# Side-chain choices for a minibinder against a histidine kinase

The target is a histidine kinase from Alphaproteobacteria.

Target sequence: MCHVLIIEDEPLVAMNIEMILTDAGATSFSFAATEDEAVEMAHQHHPTLITSDVKLESGCGPAAVSRILDALGPTPVIFITASPDECDPCRAPARILVKPVTDDSVTQAFHQLIRL

Starting binder: SRARMLKWFRHLIRRIRTGDFPYRFLKKAYEGLEEIYKTADPEEKRLWEEILSILERKFKKLLQ

The two are predicted to dock like this:
């Protein structure tokens, strides 16, 4: 069982990531568009993996991830960003994918972090 | 590719129909699709019209 929390404020992007990860073997998903929503959703259903944009309209993906990891413990993360230098702080274990991403790059990052 | 785009459309349809998404999520998805629809070629417009129709029905349910 692999539950993924997708932190992304663009629904079409979030659903695209959902499709790719479903094919890669994820079994369920939560969605969050803000830091507060991400922490709330993580408490409601603890994620096996987090995917996160770095910049949100009303917040910061790495900050949301740090709050989740502080509260719930270590969880693998895939950050997806147009500007990899802006992923600060990006806590390990993490993979950073630079936009535009390909289906294969997302799938490979997932499999490297989630051994099924 | 065309196969990848059709897979994407089917995924959107399925998830929008079966998902329990908040109004704000669906509204922003609809707005994004509407912009794509404006520039789509005629063949793609039919596929996008189906998705937009499903989203509109979801909006009406949420407003009730």
């Amino acid at each position: 069982m692999c539950h993924v929390l997708i932190i992304e404020d663009e629904p079409l992007v979030a659903m695209n990531i959902e499709m790719i990860l479903t094919d890669a073997g994820a079994t369920s998903f939560s969605f969050a568009a803000t830091e507060d929503e991400a922490v709330e959703m993580a408490h409601q259903h603890h994620p096996t993996l987090i995917t996160s944009d770095v910049k949100l309209e009303s917040g910061c993906g790495p900050a949301a991830v740090s709050r989740i990891l502080d509260a719930l413990g270590p969880t693998p993360v895939i950050f997806i960003t147009a500007s990899p230098d802006e992923c600060d702080p990006c806590r390990a274990p993490a993979r950073i994918l630079v936009k535009p991403v390909t289906d294969d790059s997302v799938t490979q990052a997932f499999h490297q972090l989630i051994r099924l | 590719s065309r196969a990848r785009m059709l897979k994407w459309f089917r995924h959107l349809i399925r998830r929008i129909r079966t998902g329990d998404f908040p109004y704000r999520f669906l509204k922003k998805a609809y707005e994004g699709l509407e912009e794509i629809y404006k520039t789509a070629d005629p063949e793609e417009k039919r596929l996008w019209e189906e998705i937009l129709s499903i989203l509109e029905r979801k909006f009406k349910k949420l407003l009730q």

Every structure and outcome described here is computed rather than measured.

## Step 1

What happens with arginine in place of the binder's Lys28, which hydrogen-bonds to the target's Asp9 backbone, touches Pro11 and pairs with Glu57?

The variant scores below the starting design, which remains the incumbent, or best design so far. Arginine keeps the same contacts, so they do not explain the drop.

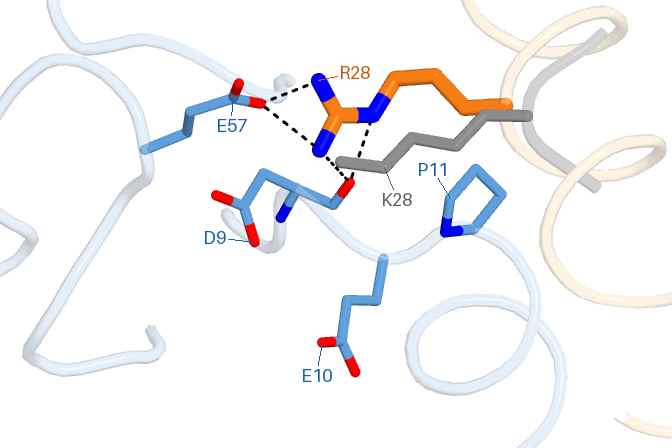
Arginine (orange) in place of Lys28 (gray), with target Asp9, Glu10, Pro11 and Glu57 (blue). Each close-up shows one of several predicted models, with close polar atoms joined by dashes; a bond that most other predictions lack is treated as absent in the text.

## Step 2

The binder's Trp8 rests against target Leu12, Met15, Asn16 and Met19. How does tyrosine fare in its place?

Predicted affinity decreases sharply, and no reliable binding position emerges. Tyrosine's hydroxyl may suit this largely nonpolar patch poorly.

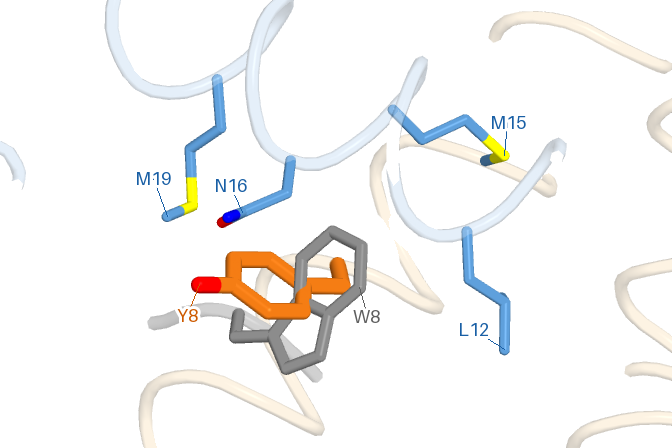
Tyrosine in place of Trp8, overlaid on the earlier pose, with target Leu12, Met15, Asn16 and Met19.

## Step 3

What about tryptophan in place of the binder's Ala29, which sits against target Pro11?

The calculation strongly disfavors it and cannot place the binder with confidence. The double ring probably needs more room than this close approach allows.

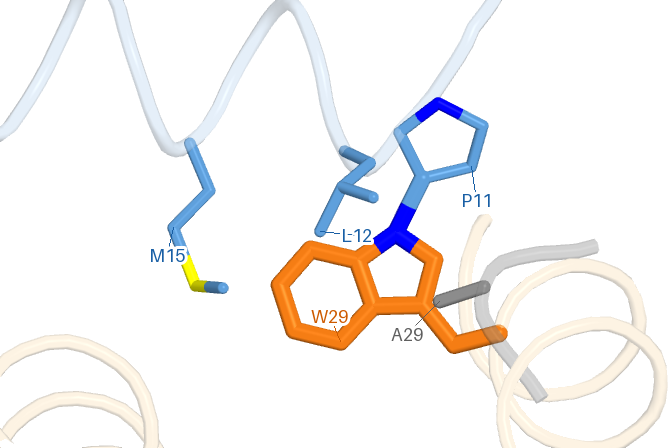
Tryptophan in place of Ala29, with target Pro11, Leu12 and Met15.

## Step 4

How does tyrosine do in place of Ala29, again facing target Pro11?

It scores far below the incumbent. The complex is uncertain here too, suggesting little space for a large ring.

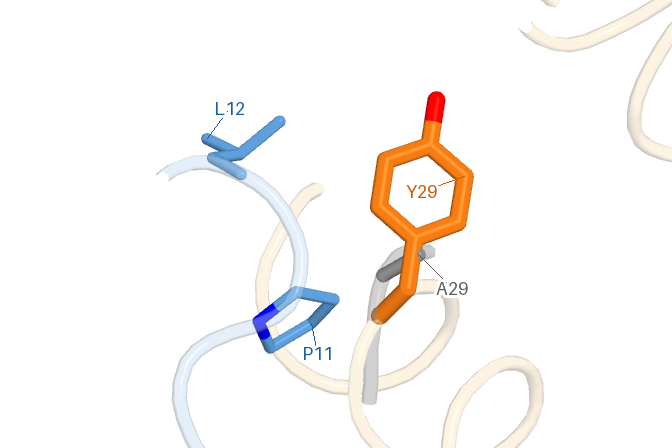
Tyrosine in place of Ala29, with target Pro11 and Leu12.

## Step 5

Phe21, in a binder loop, leans on target Phe31. What does isoleucine do in its place?

It is predicted to impair binding severely, leaving no dependable pose. A shorter, branched side chain likely cannot replace the contact between aromatic rings.

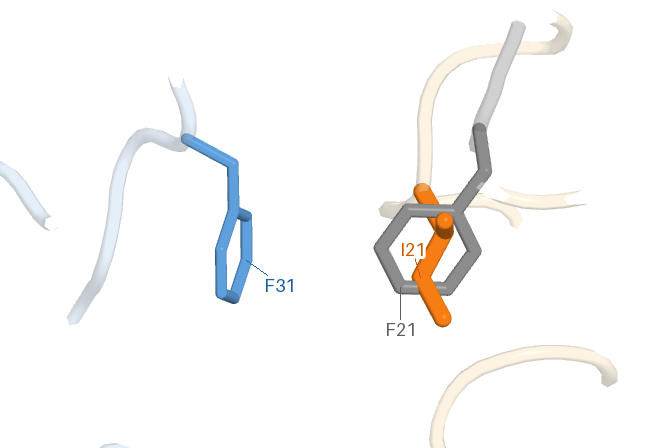
Isoleucine in place of Phe21, with target Phe31.

## Step 6

What follows from phenylalanine in place of Trp8, over target Leu12, Met15, Asn16 and Met19?

The substitution is favored by the calculation and carried forward. Phe8 keeps all those contacts except Leu12. Meanwhile, binder Arg4 gains packing against target Met19 and Asp103, and binder Arg15 against target Met15. A smaller, wholly nonpolar ring may let the first helix settle closer.

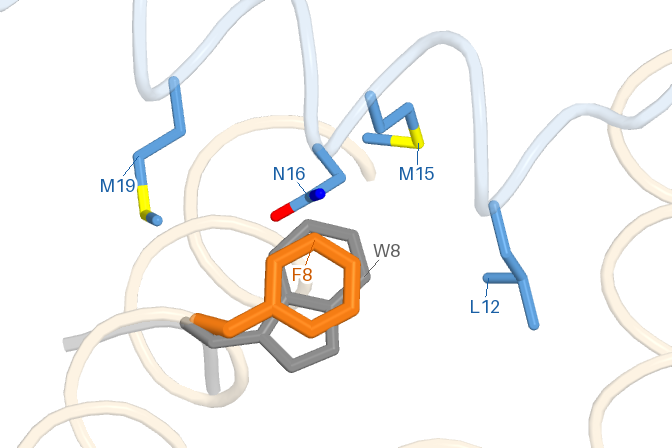
Phenylalanine in place of Trp8, with target Leu12, Met15, Asn16 and Met19.

## Step 7

The binder's Phe8 now covers target Met15, Asn16 and Met19. What if valine takes its place?

Predicted affinity decreases steeply, and the binder's placement becomes uncertain. Valine is nonpolar but probably too short to span the patch.

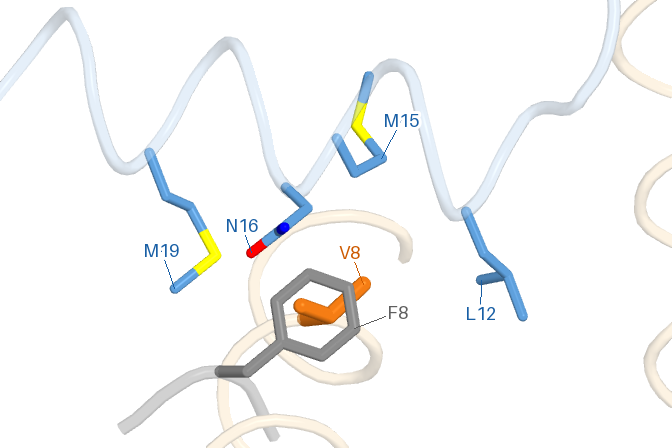
Valine in place of Phe8, with target Leu12, Met15, Asn16 and Met19.

## Step 8

Binder Arg4 hydrogen-bonds to the target's Asn16, touches Met19 and forms a salt bridge with Asp103. How does methionine compare in its place?

It scores below the incumbent. Methionine only grazes Asp103, and losing arginine's charge and hydrogen bonding is the likely cost.

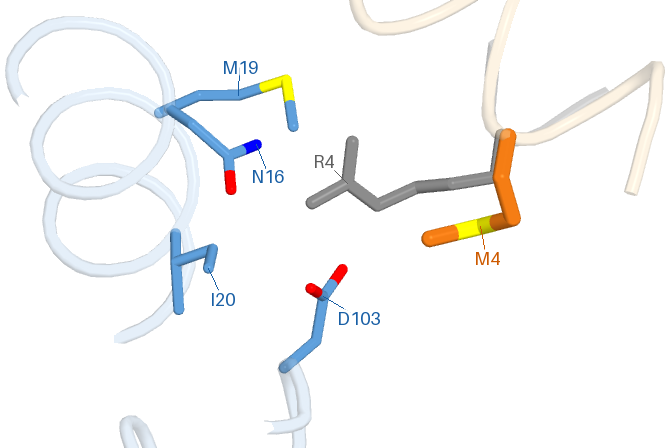
Methionine in place of Arg4, with target Asn16, Met19, Ile20 and Asp103.

## Step 9

What comes of phenylalanine in place of the binder's Ile16, which just brushes target Met15?

Predicted affinity increases, and this variant becomes the incumbent. Phe16 lies against Met15, its longer reach apparently turning a marginal contact into useful hydrophobic packing.

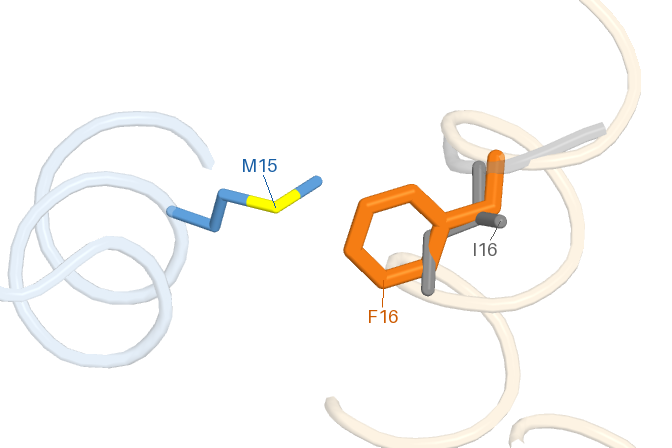
Phenylalanine in place of Ile16, with target Met15.

## Step 10

And tyrosine in place of Phe16, beside target Met15?

This is strongly disfavored by the calculation, which yields no trustworthy complex. Only a hydroxyl is added, so crowding or burial of that polar group may be responsible.

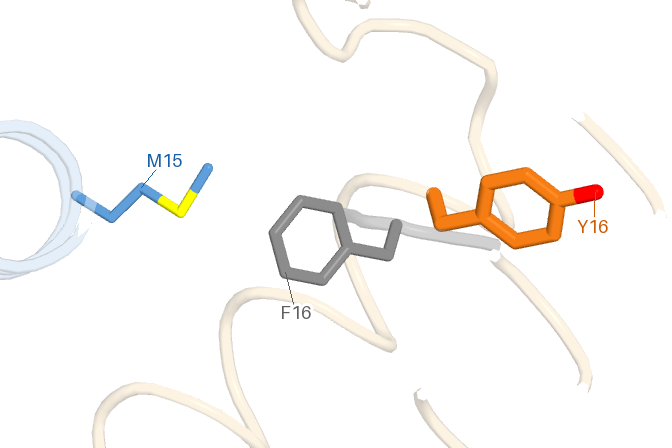
Tyrosine in place of Phe16, with target Met15.

## Step 11

How does leucine fare in place of Phe16, at the same contact with target Met15?

It is predicted to impair binding. Leucine still meets Met15, but perhaps offers the methionine less surface than a flat ring does.

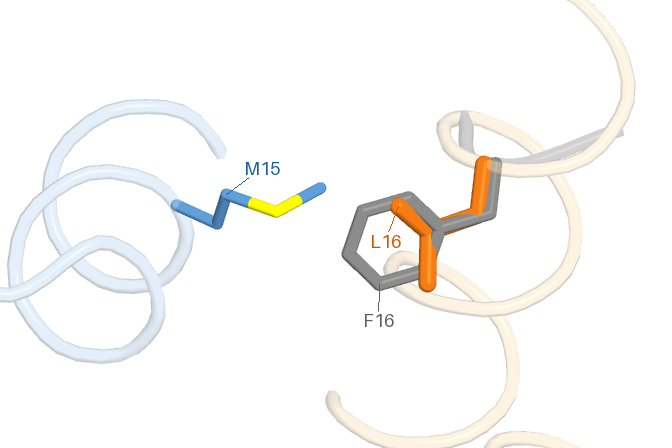
Leucine in place of Phe16, with target Met15.

## Step 12

Binder His11 lies against the target's Glu18 and Met19, hydrogen-bonding to Glu18 and the Met15 backbone. What does tyrosine do in its place?

Predicted affinity is about unchanged, so His11 stays. Tyrosine keeps the Glu18 and Met19 interactions but loses the backbone bond, and binder Lys28 loses a salt bridge to target Glu10. Either hydrogen-bonding ring seems adequate here.

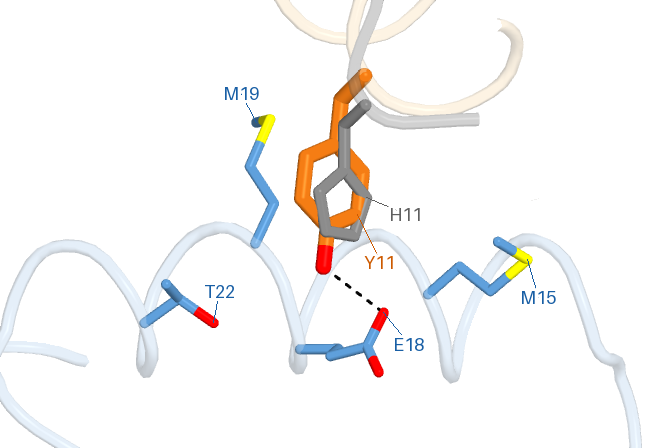
Tyrosine in place of His11, with target Met15, Glu18, Met19 and Thr22.

## Step 13

What about tyrosine in place of the binder's Arg15, which lies along target Met15 and Glu18 and pairs with the latter's charge?

The variant scores far below the incumbent. Tyrosine touches target Met15 and Phe31 but gives up the salt bridge, probably an important anchor. Binder His11 also loses its backbone hydrogen bond, and binder Phe25 parts from target Phe31.

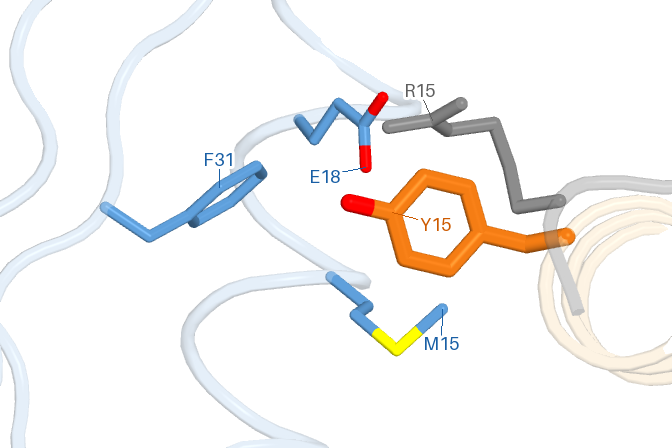
Tyrosine in place of Arg15, with target Met15, Glu18 and Phe31.

## Step 14

In the incumbent, Lys28 pairs with the target's Glu10 and Glu57, bonds to the Asp9 backbone and touches Pro11. What happens with tyrosine in its place?

Predicted affinity decreases greatly. Of those contacts only Pro11 survives, and binder Arg4 loses its packing against target Asp103. This acidic loop region appears to need a positive partner.

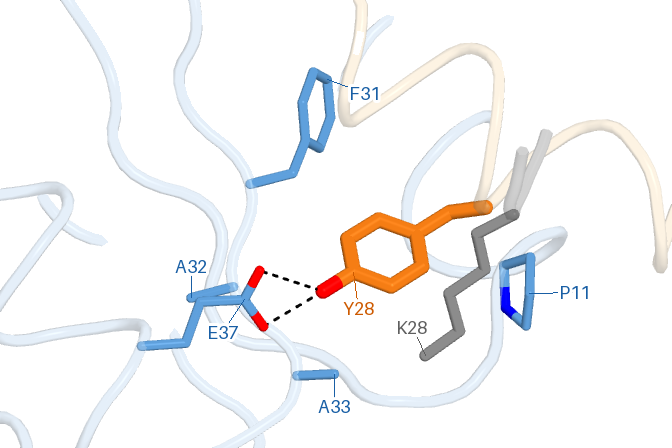
Tyrosine in place of Lys28, with the old binder overlaid on the new pose, and target Pro11, Phe31, Ala32, Ala33 and Glu37.

## Step 15

Trp48, in the binder's third helix, has no consistent contact with the target. How does isoleucine fare in its place?

It scores far above the incumbent and is carried forward. Ile48 makes no lasting target contact either, but target Leu12 now meets binder Phe8 and loses touch with the binder's own Leu12. That exchange hardly explains so large a gain, which may come from how the binder's helices pack together.

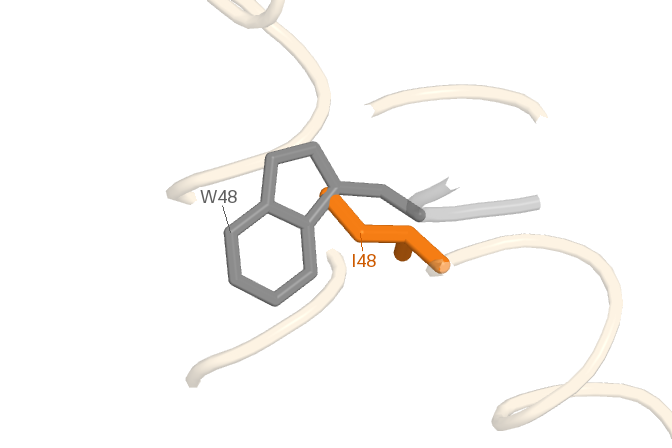
Isoleucine in place of Trp48, with no target residue near enough to draw.

## Step 16

What follows from isoleucine in place of the binder's Gly32, which scarcely reaches target Leu12?

The calculation heavily disfavors it and settles on no convincing pose. As at position 29, added bulk may push the second helix away from the target.

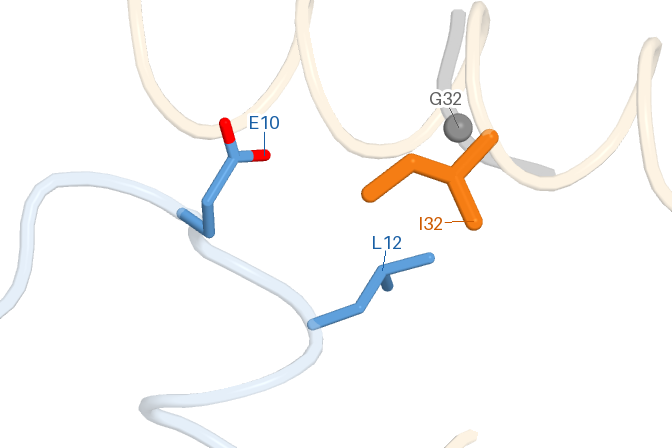
Isoleucine in place of Gly32, overlaid on the earlier pose, with target Glu10 and Leu12.

## Step 17

Binder Phe8 now spans target Leu12, Met15, Asn16 and Met19. What does glutamine do in its place?

It is predicted to impair binding greatly, with the binder's position left unresolved. A flexible, polar amide is presumably a poor substitute for a hydrophobic ring.

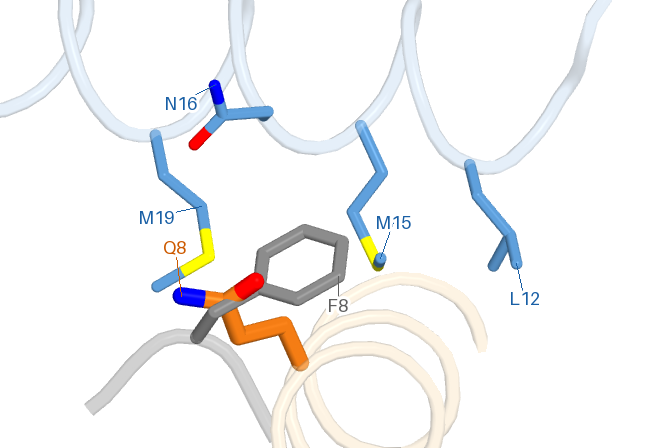
Glutamine in place of Phe8, with target Leu12, Met15, Asn16 and Met19.

## Which design ranks highest?

The best design has phenylalanine in place of both Trp8 and Ile16, and isoleucine in place of Trp48. It scores far above the start, and its interface is predicted with confidence.

Final binder: SRARMLKFFRHLIRRFRTGDFPYRFLKKAYEGLEEIYKTADPEEKRLIEEILSILERKFKKLLQ

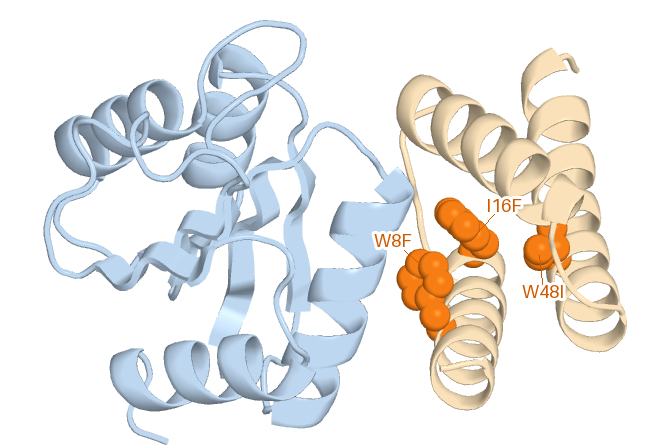
The whole final complex, with the target pale blue, the binder pale orange and side chains that differ from the start as orange spheres.

## What does this target want from a binder?

The predictions favor nonpolar aromatic rings over the target's hydrophobic surface. Binder Phe8, Phe16, Phe21 and Phe25 gather around target Met15, with Phe8 extending to target Leu12 and Met19, and Phe21 and Phe25 to target Phe31. Phenylalanine outranks every alternative tried at positions 8, 16 and 21, so tyrosine at 8 or 16 and smaller side chains at any of them are best avoided.

Around that core, the calculation prefers positive charges facing the target's acids: Arg4 for Asp103, Arg15 for Glu18, and Lys28, ahead of arginine, for Glu10 and Glu57. Binder position 11 accepts histidine or tyrosine.

Bulk is disfavored at binder positions 29 and 32, opposite target Pro11 and Leu12, where alanine and glycine rank best. Away from the interface, the predictions strongly favor isoleucine over tryptophan at binder position 48.